Scientist: What surface does this binder cover? The target is H/ACA ribonucleoprotein complex subunit 2 from Hepatospora eriocheir, or possibly one domain of it.

Its sequence is: MAFQSSYSKERQLLSPQNQQKLYELISQLKRSRNIKIGYNETTKSINKGTAILVVLADDCDPKCLTEAVACNCENVGKEYRYVSSKSALAKACNLSNNVISCAIFCEKEYDNSKIIQSLSKTLK

The starting 64-residue minibinder is: DELEEIKEILHQLMQAVVDVIHQFIEESGGGDSPVTKRMIRIARRMYRLLIFLKRLVEREEAQQ

In silico complex, binder last:
């Protein structure tokens, strides 16, 4: 059942509880400058290979924007997750305008394990 | 081989179509004009065709 398993995995939203935990982590990462925000910056981070996790808003319109980012992630083997609301994601980033995508990254490799550990707790 | 080249070309085309859509939205201040909405609708159809072709290529690859 590889088709069903892959399809289900790709479509599953984070639970509301895990979304809230992720928003709190994103707020911290924004302060430490470990997050790139917006379609262009997310795409660049994926292409550079610096993205650790990509977060996409499931209510993006047109949806092809976030679908393209997801395909790019799959093509290079990057992890991504959906959250329900582009406005909630914007609030986590301390921005007034909607955010359809963002990329969590670390410029210093020795800090990666701390970020990865926090993400593991959040994303389970 | 040929299937891997086709997959890469499809990926690049899909990315290019979405970049154009995003650029149209930014330049039009949110994509509210009727002309901009029509262009985005056409580009979305092109993107859907590219997704279909990509999945067809992946199915052919799995049969090898």
């Amino acid at each position: 059942m590889a088709f069903q398993s892959s399809y289900s995995k790709e479509r599953q939203l984070l639970s509301p509880q895990n979304q809230q935990k992720l928003y709190e982590l994103i707020s911290q990462l924004k302060r430490s400058r470990n997050i790139k925000i917006g379609y262009n910056e997310t795409t660049k981070s994926i292409n550079k290979g610096t993205a650790i996790l990509v977060v996409l808003a499931d209510d993006c319109d047109p949806k092809c924007l976030t679908e393209a980012v997801a395909c790019n992630c799959e093509n290079v083997g990057k992890e991504y997750r959906y959250v329900s609301s582009k406005s909630a994601l914007a609030k986590a980033c301390n921005l007034s305008n909607n955010v359809i995508s963002c990329a969590i990254f670390c410029e210093k490799e020795y800090d990666n394990s701390k970020i990865i550990q926090s993400l593991s707790k959040t994303l389970k | 081989d040929e299937l891997e080249e086709i997959k890469e070309i499809l990926h690049q085309l899909m990315q290019a179509v979405v970049d154009v859509i995003h650029q149209f939205i930014e330049e039009s201040g949110g994509g509210d004009s009727p002309v901009t909405k029509r262009m985005i609708r056409i580009a979305r159809r092109m993107y859907r065709l590219l997704i279909f072709l990509k999945r067809l290529v992946e199915r052919e690859e799995a049969q090898q």

Colleague: A mostly helical patch, including the target's Tyr39, Cys64, Leu65 and Ala68, with Pro62 in an adjoining loop. The binder lays two helices against this largely nonpolar surface. Every structure and outcome here comes from prediction rather than measurement.

Scientist: The first step is Glu8Asp, at a first-helix binder position with no lasting target contact. How does it affect recognition?

Colleague: Predicted recognition looks essentially the same. The shorter acid makes no lasting contact either, and the starting design stays.

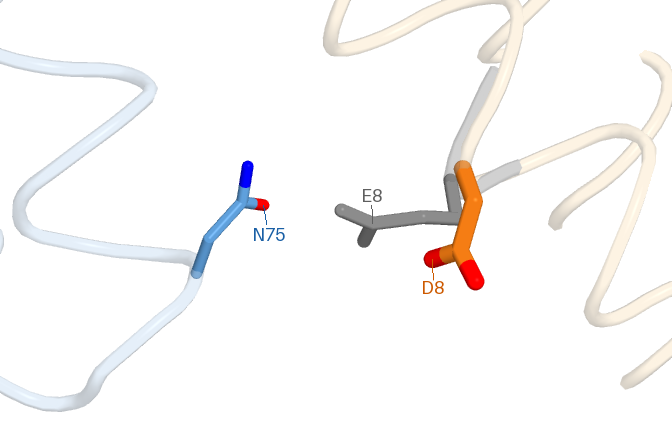
Glu8Asp near the target's Asn75, with the old side chain gray, the new one orange and target residues blue. The close-ups each come from a single predicted structure, whose polar contacts are dashed; the description keeps to bonds found in a majority of the models.

Scientist: Should Val18Thr + Asp19Val go into affinity maturation? On the first helix, Val18 rests against the target's Tyr39, Leu65 and Ala68, while Asp19 hydrogen-bonds to that tyrosine.

Colleague: No, the pair seems to undermine predicted binding, and the binder has no reliable placement. Putting a hydroxyl in a nonpolar spot or losing the hydrogen bond could each be responsible.

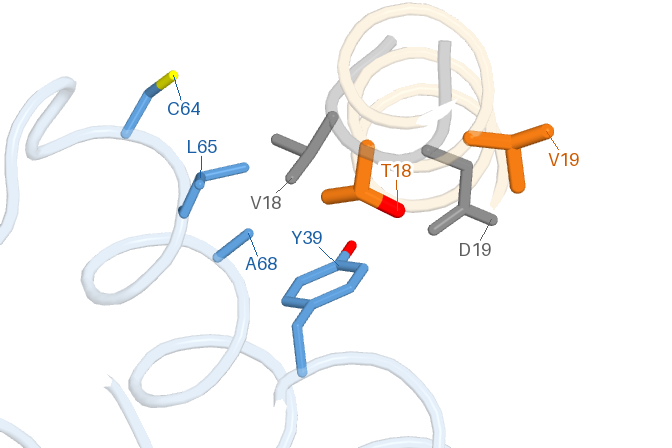
Val18Thr + Asp19Val, laid onto the earlier pose, with the target's Tyr39, Cys64, Leu65 and Ala68.

Scientist: Does Glu26Arg + Arg48Tyr improve binding? Neither old residue, on the first and second helix respectively, holds a contact here.

Colleague: No, it's predicted to be roughly neutral, so we leave it. Arg26 grazes the target's Asn40, and Tyr48 its Phe3, Cys64 and Glu67, probably too lightly to matter.

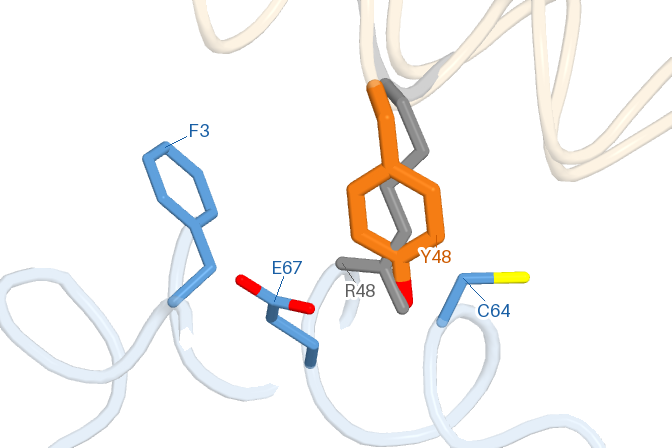
Arg48Tyr with the target's Phe3, Cys64 and Glu67.

Scientist: Glu8Lys reverses the charge at that non-contacting position. What happens to recognition?

Colleague: It's predicted to stay much the same. Lysine finds no steady partner either, so charge seems unimportant there. We still have the starting design.

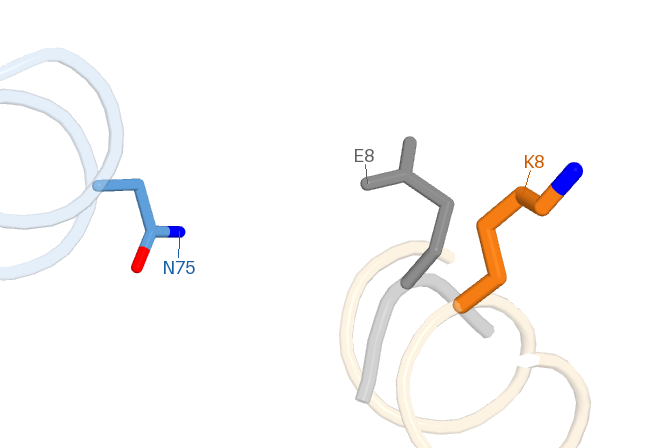
Glu8Lys near the target's Asn75.

Scientist: Should Val18Ala go into maturation? It trims the side chain facing the target's Tyr39, Leu65 and Ala68.

Colleague: Yes, it seems to boost predicted binding, and this becomes the best design so far. Ala18 only brushes those residues and the target's Cys64, but the binder's Gln15 gains a hydrogen bond to the backbone of target Ala68. A smaller side chain may let the helix settle more snugly.

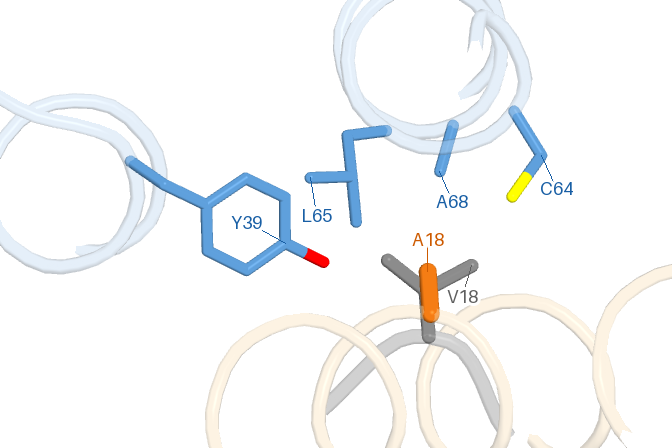
Val18Ala with the target's Tyr39, Cys64, Leu65 and Ala68.

Scientist: Does His11Tyr + Arg44Phe improve binding? His11, on the first helix, now lies against the target's Asn72 and Asn75, and Arg44, on the second, against its Pro62.

Colleague: No, predicted binding is worse, with no dependable arrangement of the complex. A rigid ring may fit poorly where the flexible arginine lay, but I can't separate the two substitutions.

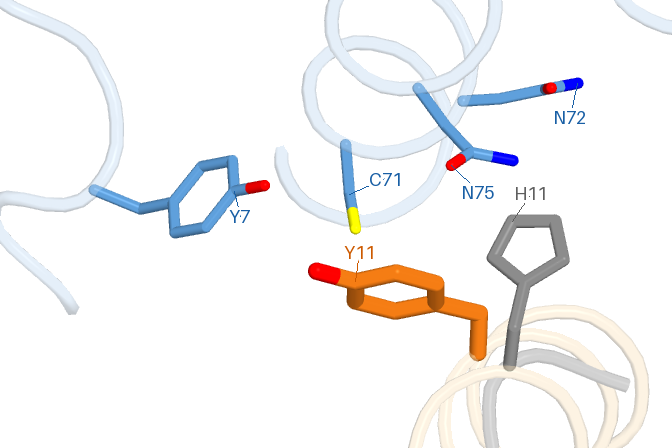
His11Tyr with the target's Tyr7, Cys71, Asn72 and Asn75.

Scientist: Can you help me understand Ala18Glu + Asp19Glu? Ala18 skims the target's nonpolar patch, and Asp19 hydrogen-bonds to its Tyr39.

Colleague: Predicted recognition suffers badly, and the binder's position becomes uncertain. Burying a large, charged group at 18 would be costly, though lengthening the acid at 19 could also spoil its hydrogen bond.

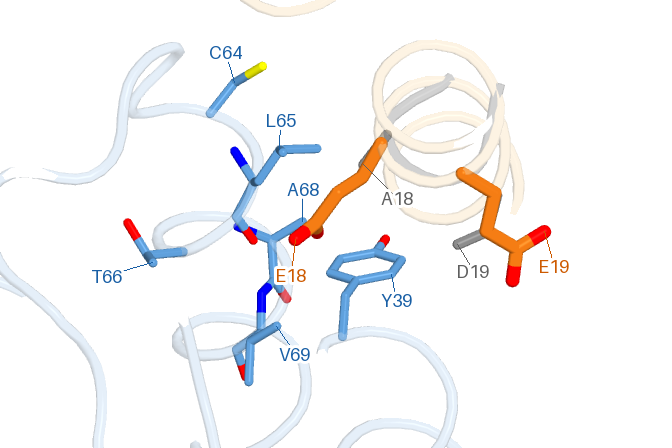
Ala18Glu + Asp19Glu, laid onto the earlier pose, with the target's Tyr39, Cys64, Leu65, Thr66, Ala68 and Val69.

Scientist: Should we take His11Asn forward, replacing the ring beside the target's Asn72 and Asn75?

Colleague: It's optional, as predicted binding seems unaffected, and we keep histidine. Asn11 hydrogen-bonds to the target's Asn75, while the binder's Gln15 switches its hydrogen bond from the backbone of target Ala68 to target Tyr39. The exchanges may roughly cancel.

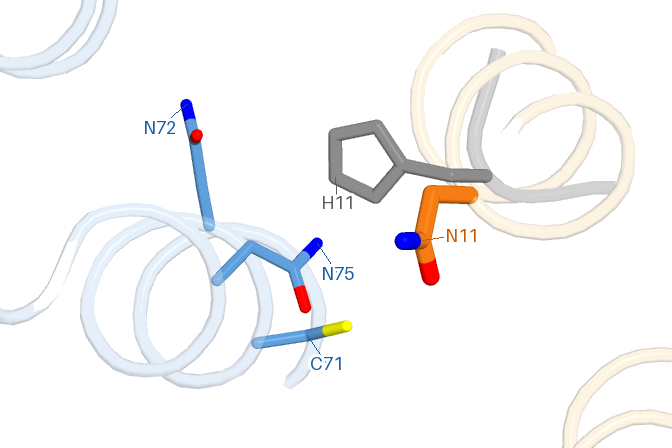
His11Asn with the target's Cys71, Asn72 and Asn75.

Scientist: Does His22Val improve binding? This first-helix histidine sits against the target's Tyr39 and Leu65.

Colleague: No, it makes predicted binding worse, leaving no trustworthy pose. Short, branched valine probably can't cover those side chains as the flat ring does.

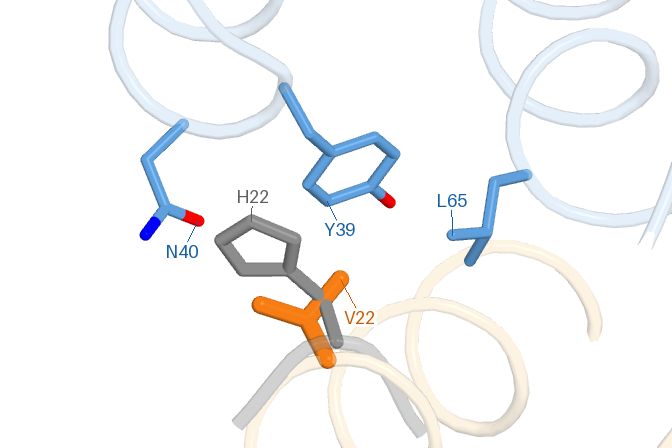
His22Val with the target's Tyr39, Asn40 and Leu65.

Scientist: In the best design so far, Arg48 forms a salt bridge with the target's Glu67. What does Arg48Gly do to recognition?

Colleague: Very little in the prediction, and arginine stays. Glycine makes no lasting contact, so the bridge seems dispensable, as ion pairs exposed to water often are.

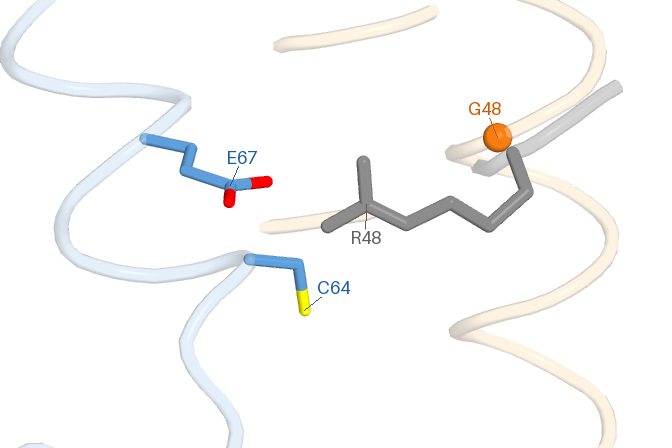
Arg48Gly with the target's Cys64 and Glu67.

Scientist: Should Tyr47Phe go into maturation? This second-helix tyrosine lies against the target's Cys64 and Ala68 and hydrogen-bonds to the backbone of the latter.

Colleague: Yes, predicted binding rises substantially, making this the best design so far. Phe47 gives up the hydrogen bond but nestles against the target's Cys64, Glu67 and Ala68. The hydroxyl may have cost more to bury than its bond repaid, or kept the ring from seating well.

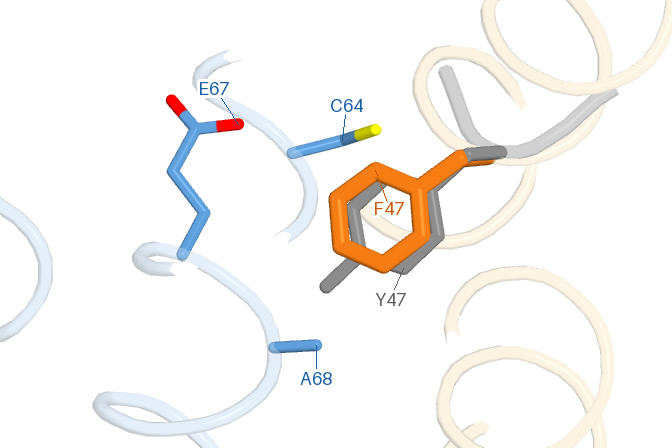
Tyr47Phe with the target's Cys64, Glu67 and Ala68.

Scientist: Does Arg44Asn improve binding, shortening the side chain that leans on the target's Pro62?

Colleague: No, it's roughly neutral in the prediction and isn't adopted at this step. Asn44 just grazes the target's Pro62, Lys63 and Cys64. The binder's Ile40 gains contact with that proline, perhaps offsetting its Ile21 losing the target's Cys64 and Leu65.

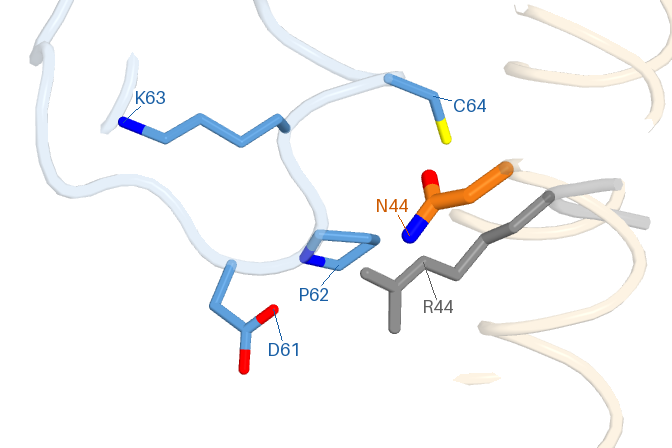
Arg44Asn with the target's Asp61, Pro62, Lys63 and Cys64.

Scientist: How does Glu58Ile affect recognition? Glu58, late in the second helix, has no steady partner on the target.

Colleague: Predicted recognition is about level, so glutamate stays. Isoleucine finds no partner either. The salt bridge from binder Arg48 to target Glu67 disappears, again at no apparent cost.

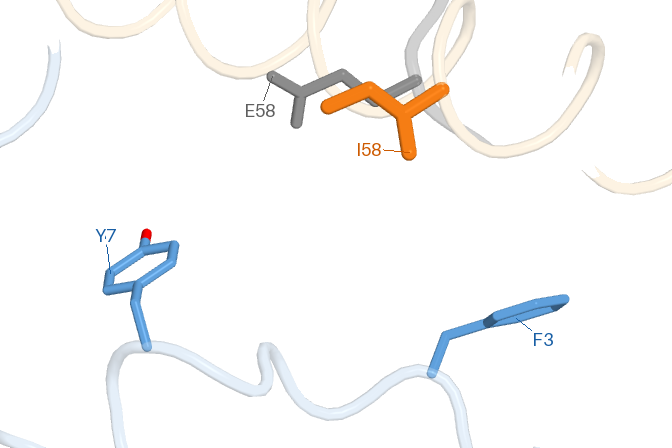
Glu58Ile near the target's Phe3 and Tyr7.

Scientist: And should Glu58Asp, at the same non-contacting position, go into maturation?

Colleague: No, it seems to undermine predicted binding. Asp58 brushes the target's Ser6, and the same salt bridge goes, but isoleucine lost that harmlessly. The contacts don't explain the drop, though aspartate's poorer fit to helices might.

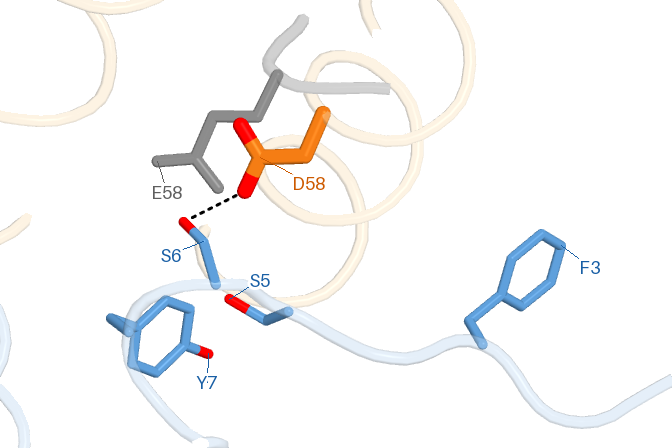
Glu58Asp with the target's Phe3, Ser5, Ser6 and Tyr7.

Scientist: Does Arg44Leu + Arg48Val improve binding? These arginines meet the target's Pro62 and Glu67, respectively.

Colleague: No, predicted binding is far worse, with no convincing pose. Each arginine has been replaced alone without harm, so the trouble may lie in these particular hydrophobic side chains or in removing both charges together.

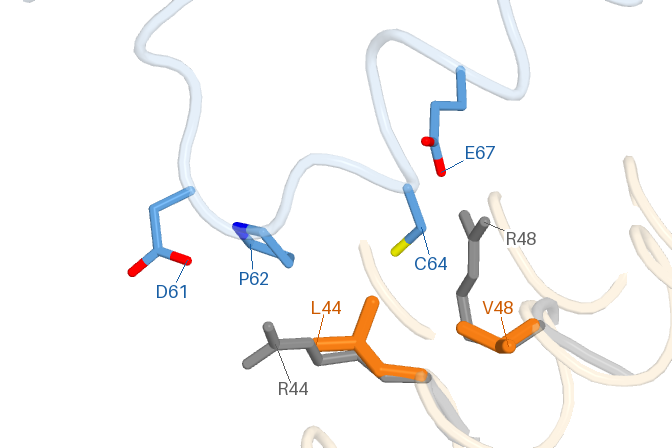
Arg44Leu + Arg48Val, laid onto the earlier pose, with the target's Asp61, Pro62, Cys64 and Glu67.

Scientist: What does Gln15Asn + Phe47Leu do to recognition? Gln15 hydrogen-bonds to the target's backbone at Ala68 and lies against its Asn72. Phe47 covers its Cys64, Glu67 and Ala68.

Colleague: Predicted recognition suffers. Asn15 hydrogen-bonds to the target's Asn72 instead, and Leu47 keeps only its Cys64 and Ala68. The binder's His11, Met14 and Ile51 gain contacts, but its Ile21 leaves the target's Cys64 and Leu65, and its Arg48 loses the salt bridge. The smaller side chains may shift the fit, with either one to blame.

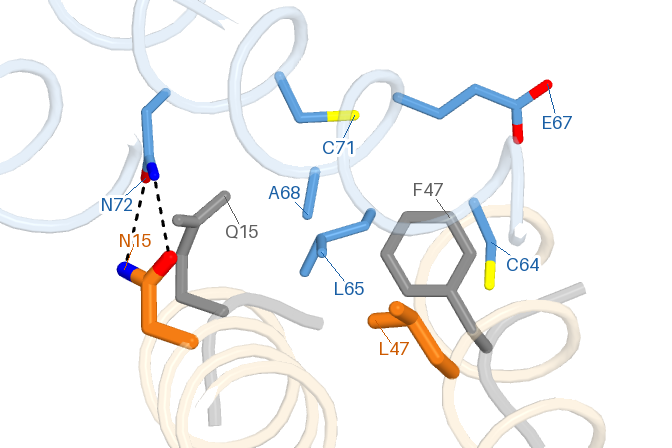
Gln15Asn + Phe47Leu with the target's Cys64, Leu65, Glu67, Ala68, Cys71 and Asn72.

Scientist: Should Phe24Ile + Arg44Asn go into maturation? Phe24, on the first helix, has no lasting target contact, and Arg44 rests on the target's Pro62.

Colleague: Yes, the pair seems to boost predicted binding and gives the best design so far. Ile24 makes no lasting contact either, and Asn44 skims the target's Pro62 and Cys64. Since Arg44Asn alone was neutral, the gain likely needs Ile24, alone or in combination. The contacts don't explain it, but packing within the binder might.

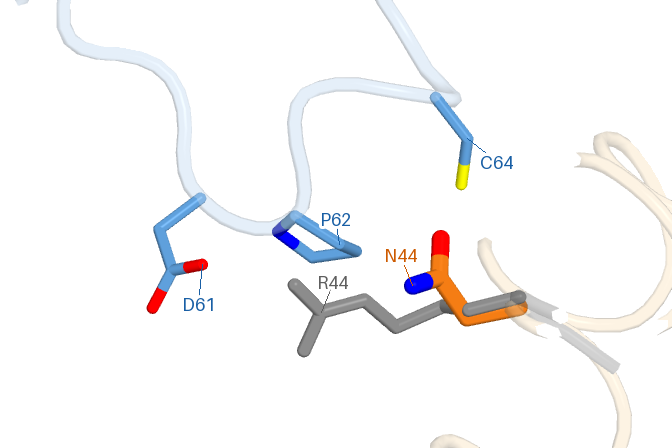
Arg44Asn with the target's Asp61, Pro62 and Cys64.

Scientist: Does Ile9Glu + His11Phe improve binding? Ile9, on the first helix, holds no target contact, while His11 meets the target's Asn72 and Asn75.

Colleague: No, it's predicted to be roughly neutral and isn't kept. Glu9 stays unengaged. Phe11 adds the target's Cys71 to those asparagines, while the binder's Gln15 loses contact with target Asn72, perhaps an even trade.

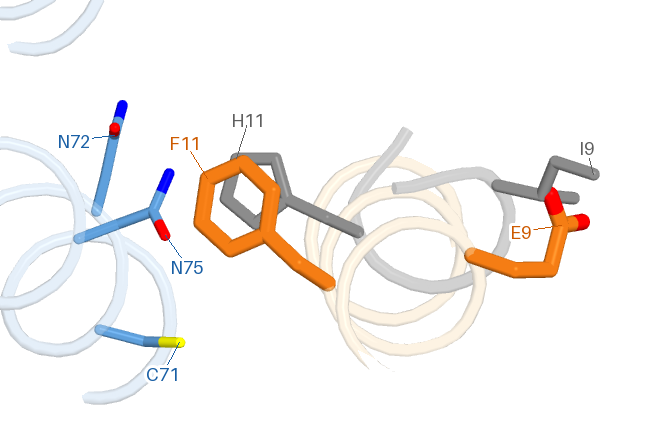
Ile9Glu + His11Phe with the target's Cys71, Asn72 and Asn75.

Scientist: How does His11Phe alone affect recognition, replacing the histidine against those same asparagines?

Colleague: Predicted recognition looks essentially the same, so histidine stays. Phe11 again reaches the target's Cys71, Asn72 and Asn75, this time with no loss at binder Gln15. Extra contact at this polar edge apparently adds little.

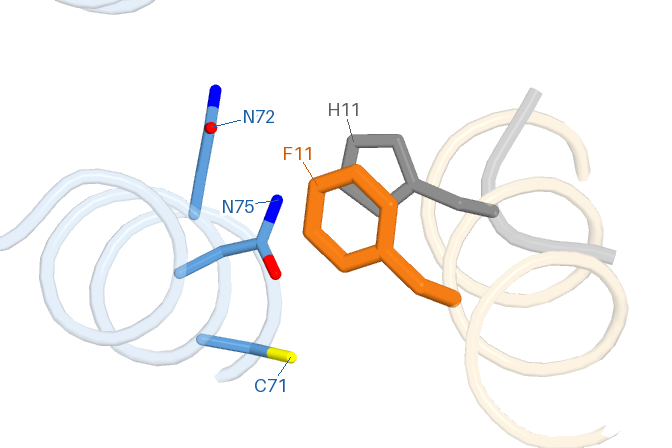
His11Phe with the target's Cys71, Asn72 and Asn75.

Scientist: Which design comes out best overall?

Colleague: The one carrying Val18Ala + Phe24Ile + Arg44Asn + Tyr47Phe. It's predicted to bind far better than the start, with a confidently modelled interface.

Its sequence is: DELEEIKEILHQLMQAVADVIHQIIEESGGGDSPVTKRMIRIANRMFRLLIFLKRLVEREEAQQ

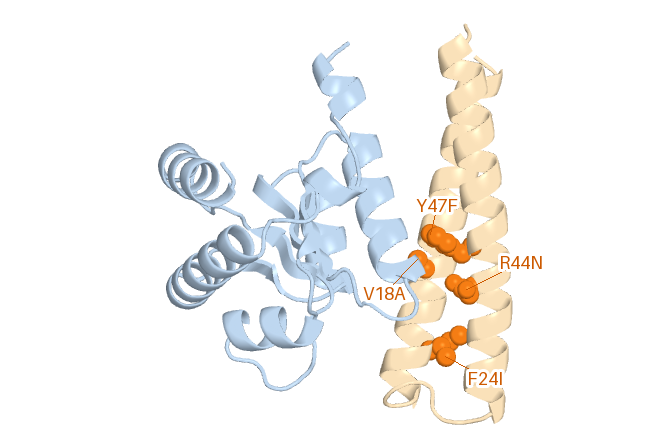
The whole final complex, with the target pale blue, the binder pale orange and side chains that differ from the start as orange spheres.

Scientist: So what does this target want from a binder?

Colleague: The predictions favor a close, nonpolar fit over the target's Cys64, Leu65 and Ala68. That means small alanine at binder position 18 and phenylalanine, with no hydroxyl, at 47. The binder's Ile21 and Ile25 extend the cover toward the target's Pro62, and its Met14 and Ile51 meet the target's Cys71.

Around that core, the predictions favor keeping the binder's His22 against target Tyr39 and Leu65. Its Asp19, hydrogen-bonded to that tyrosine, and Gln15, bonded to the backbone of target Ala68, also look worth keeping, though neither was changed alone. Ile24 with Asn44 appears to help indirectly.

The edges look more forgiving. Binder position 8 takes either charge, and 11 takes histidine, asparagine or phenylalanine. The binder's Arg48 and Arg55 pair with the target's Glu67 and Glu74, but the first bridge seems expendable and the second is untested.

The predictions argue for avoiding valine at binder position 22 and aspartate at 58. They also caution against polar or charged residues at 18, large hydrophobic ones at 44 and leucine at 47, although each of those appears only alongside another substitution.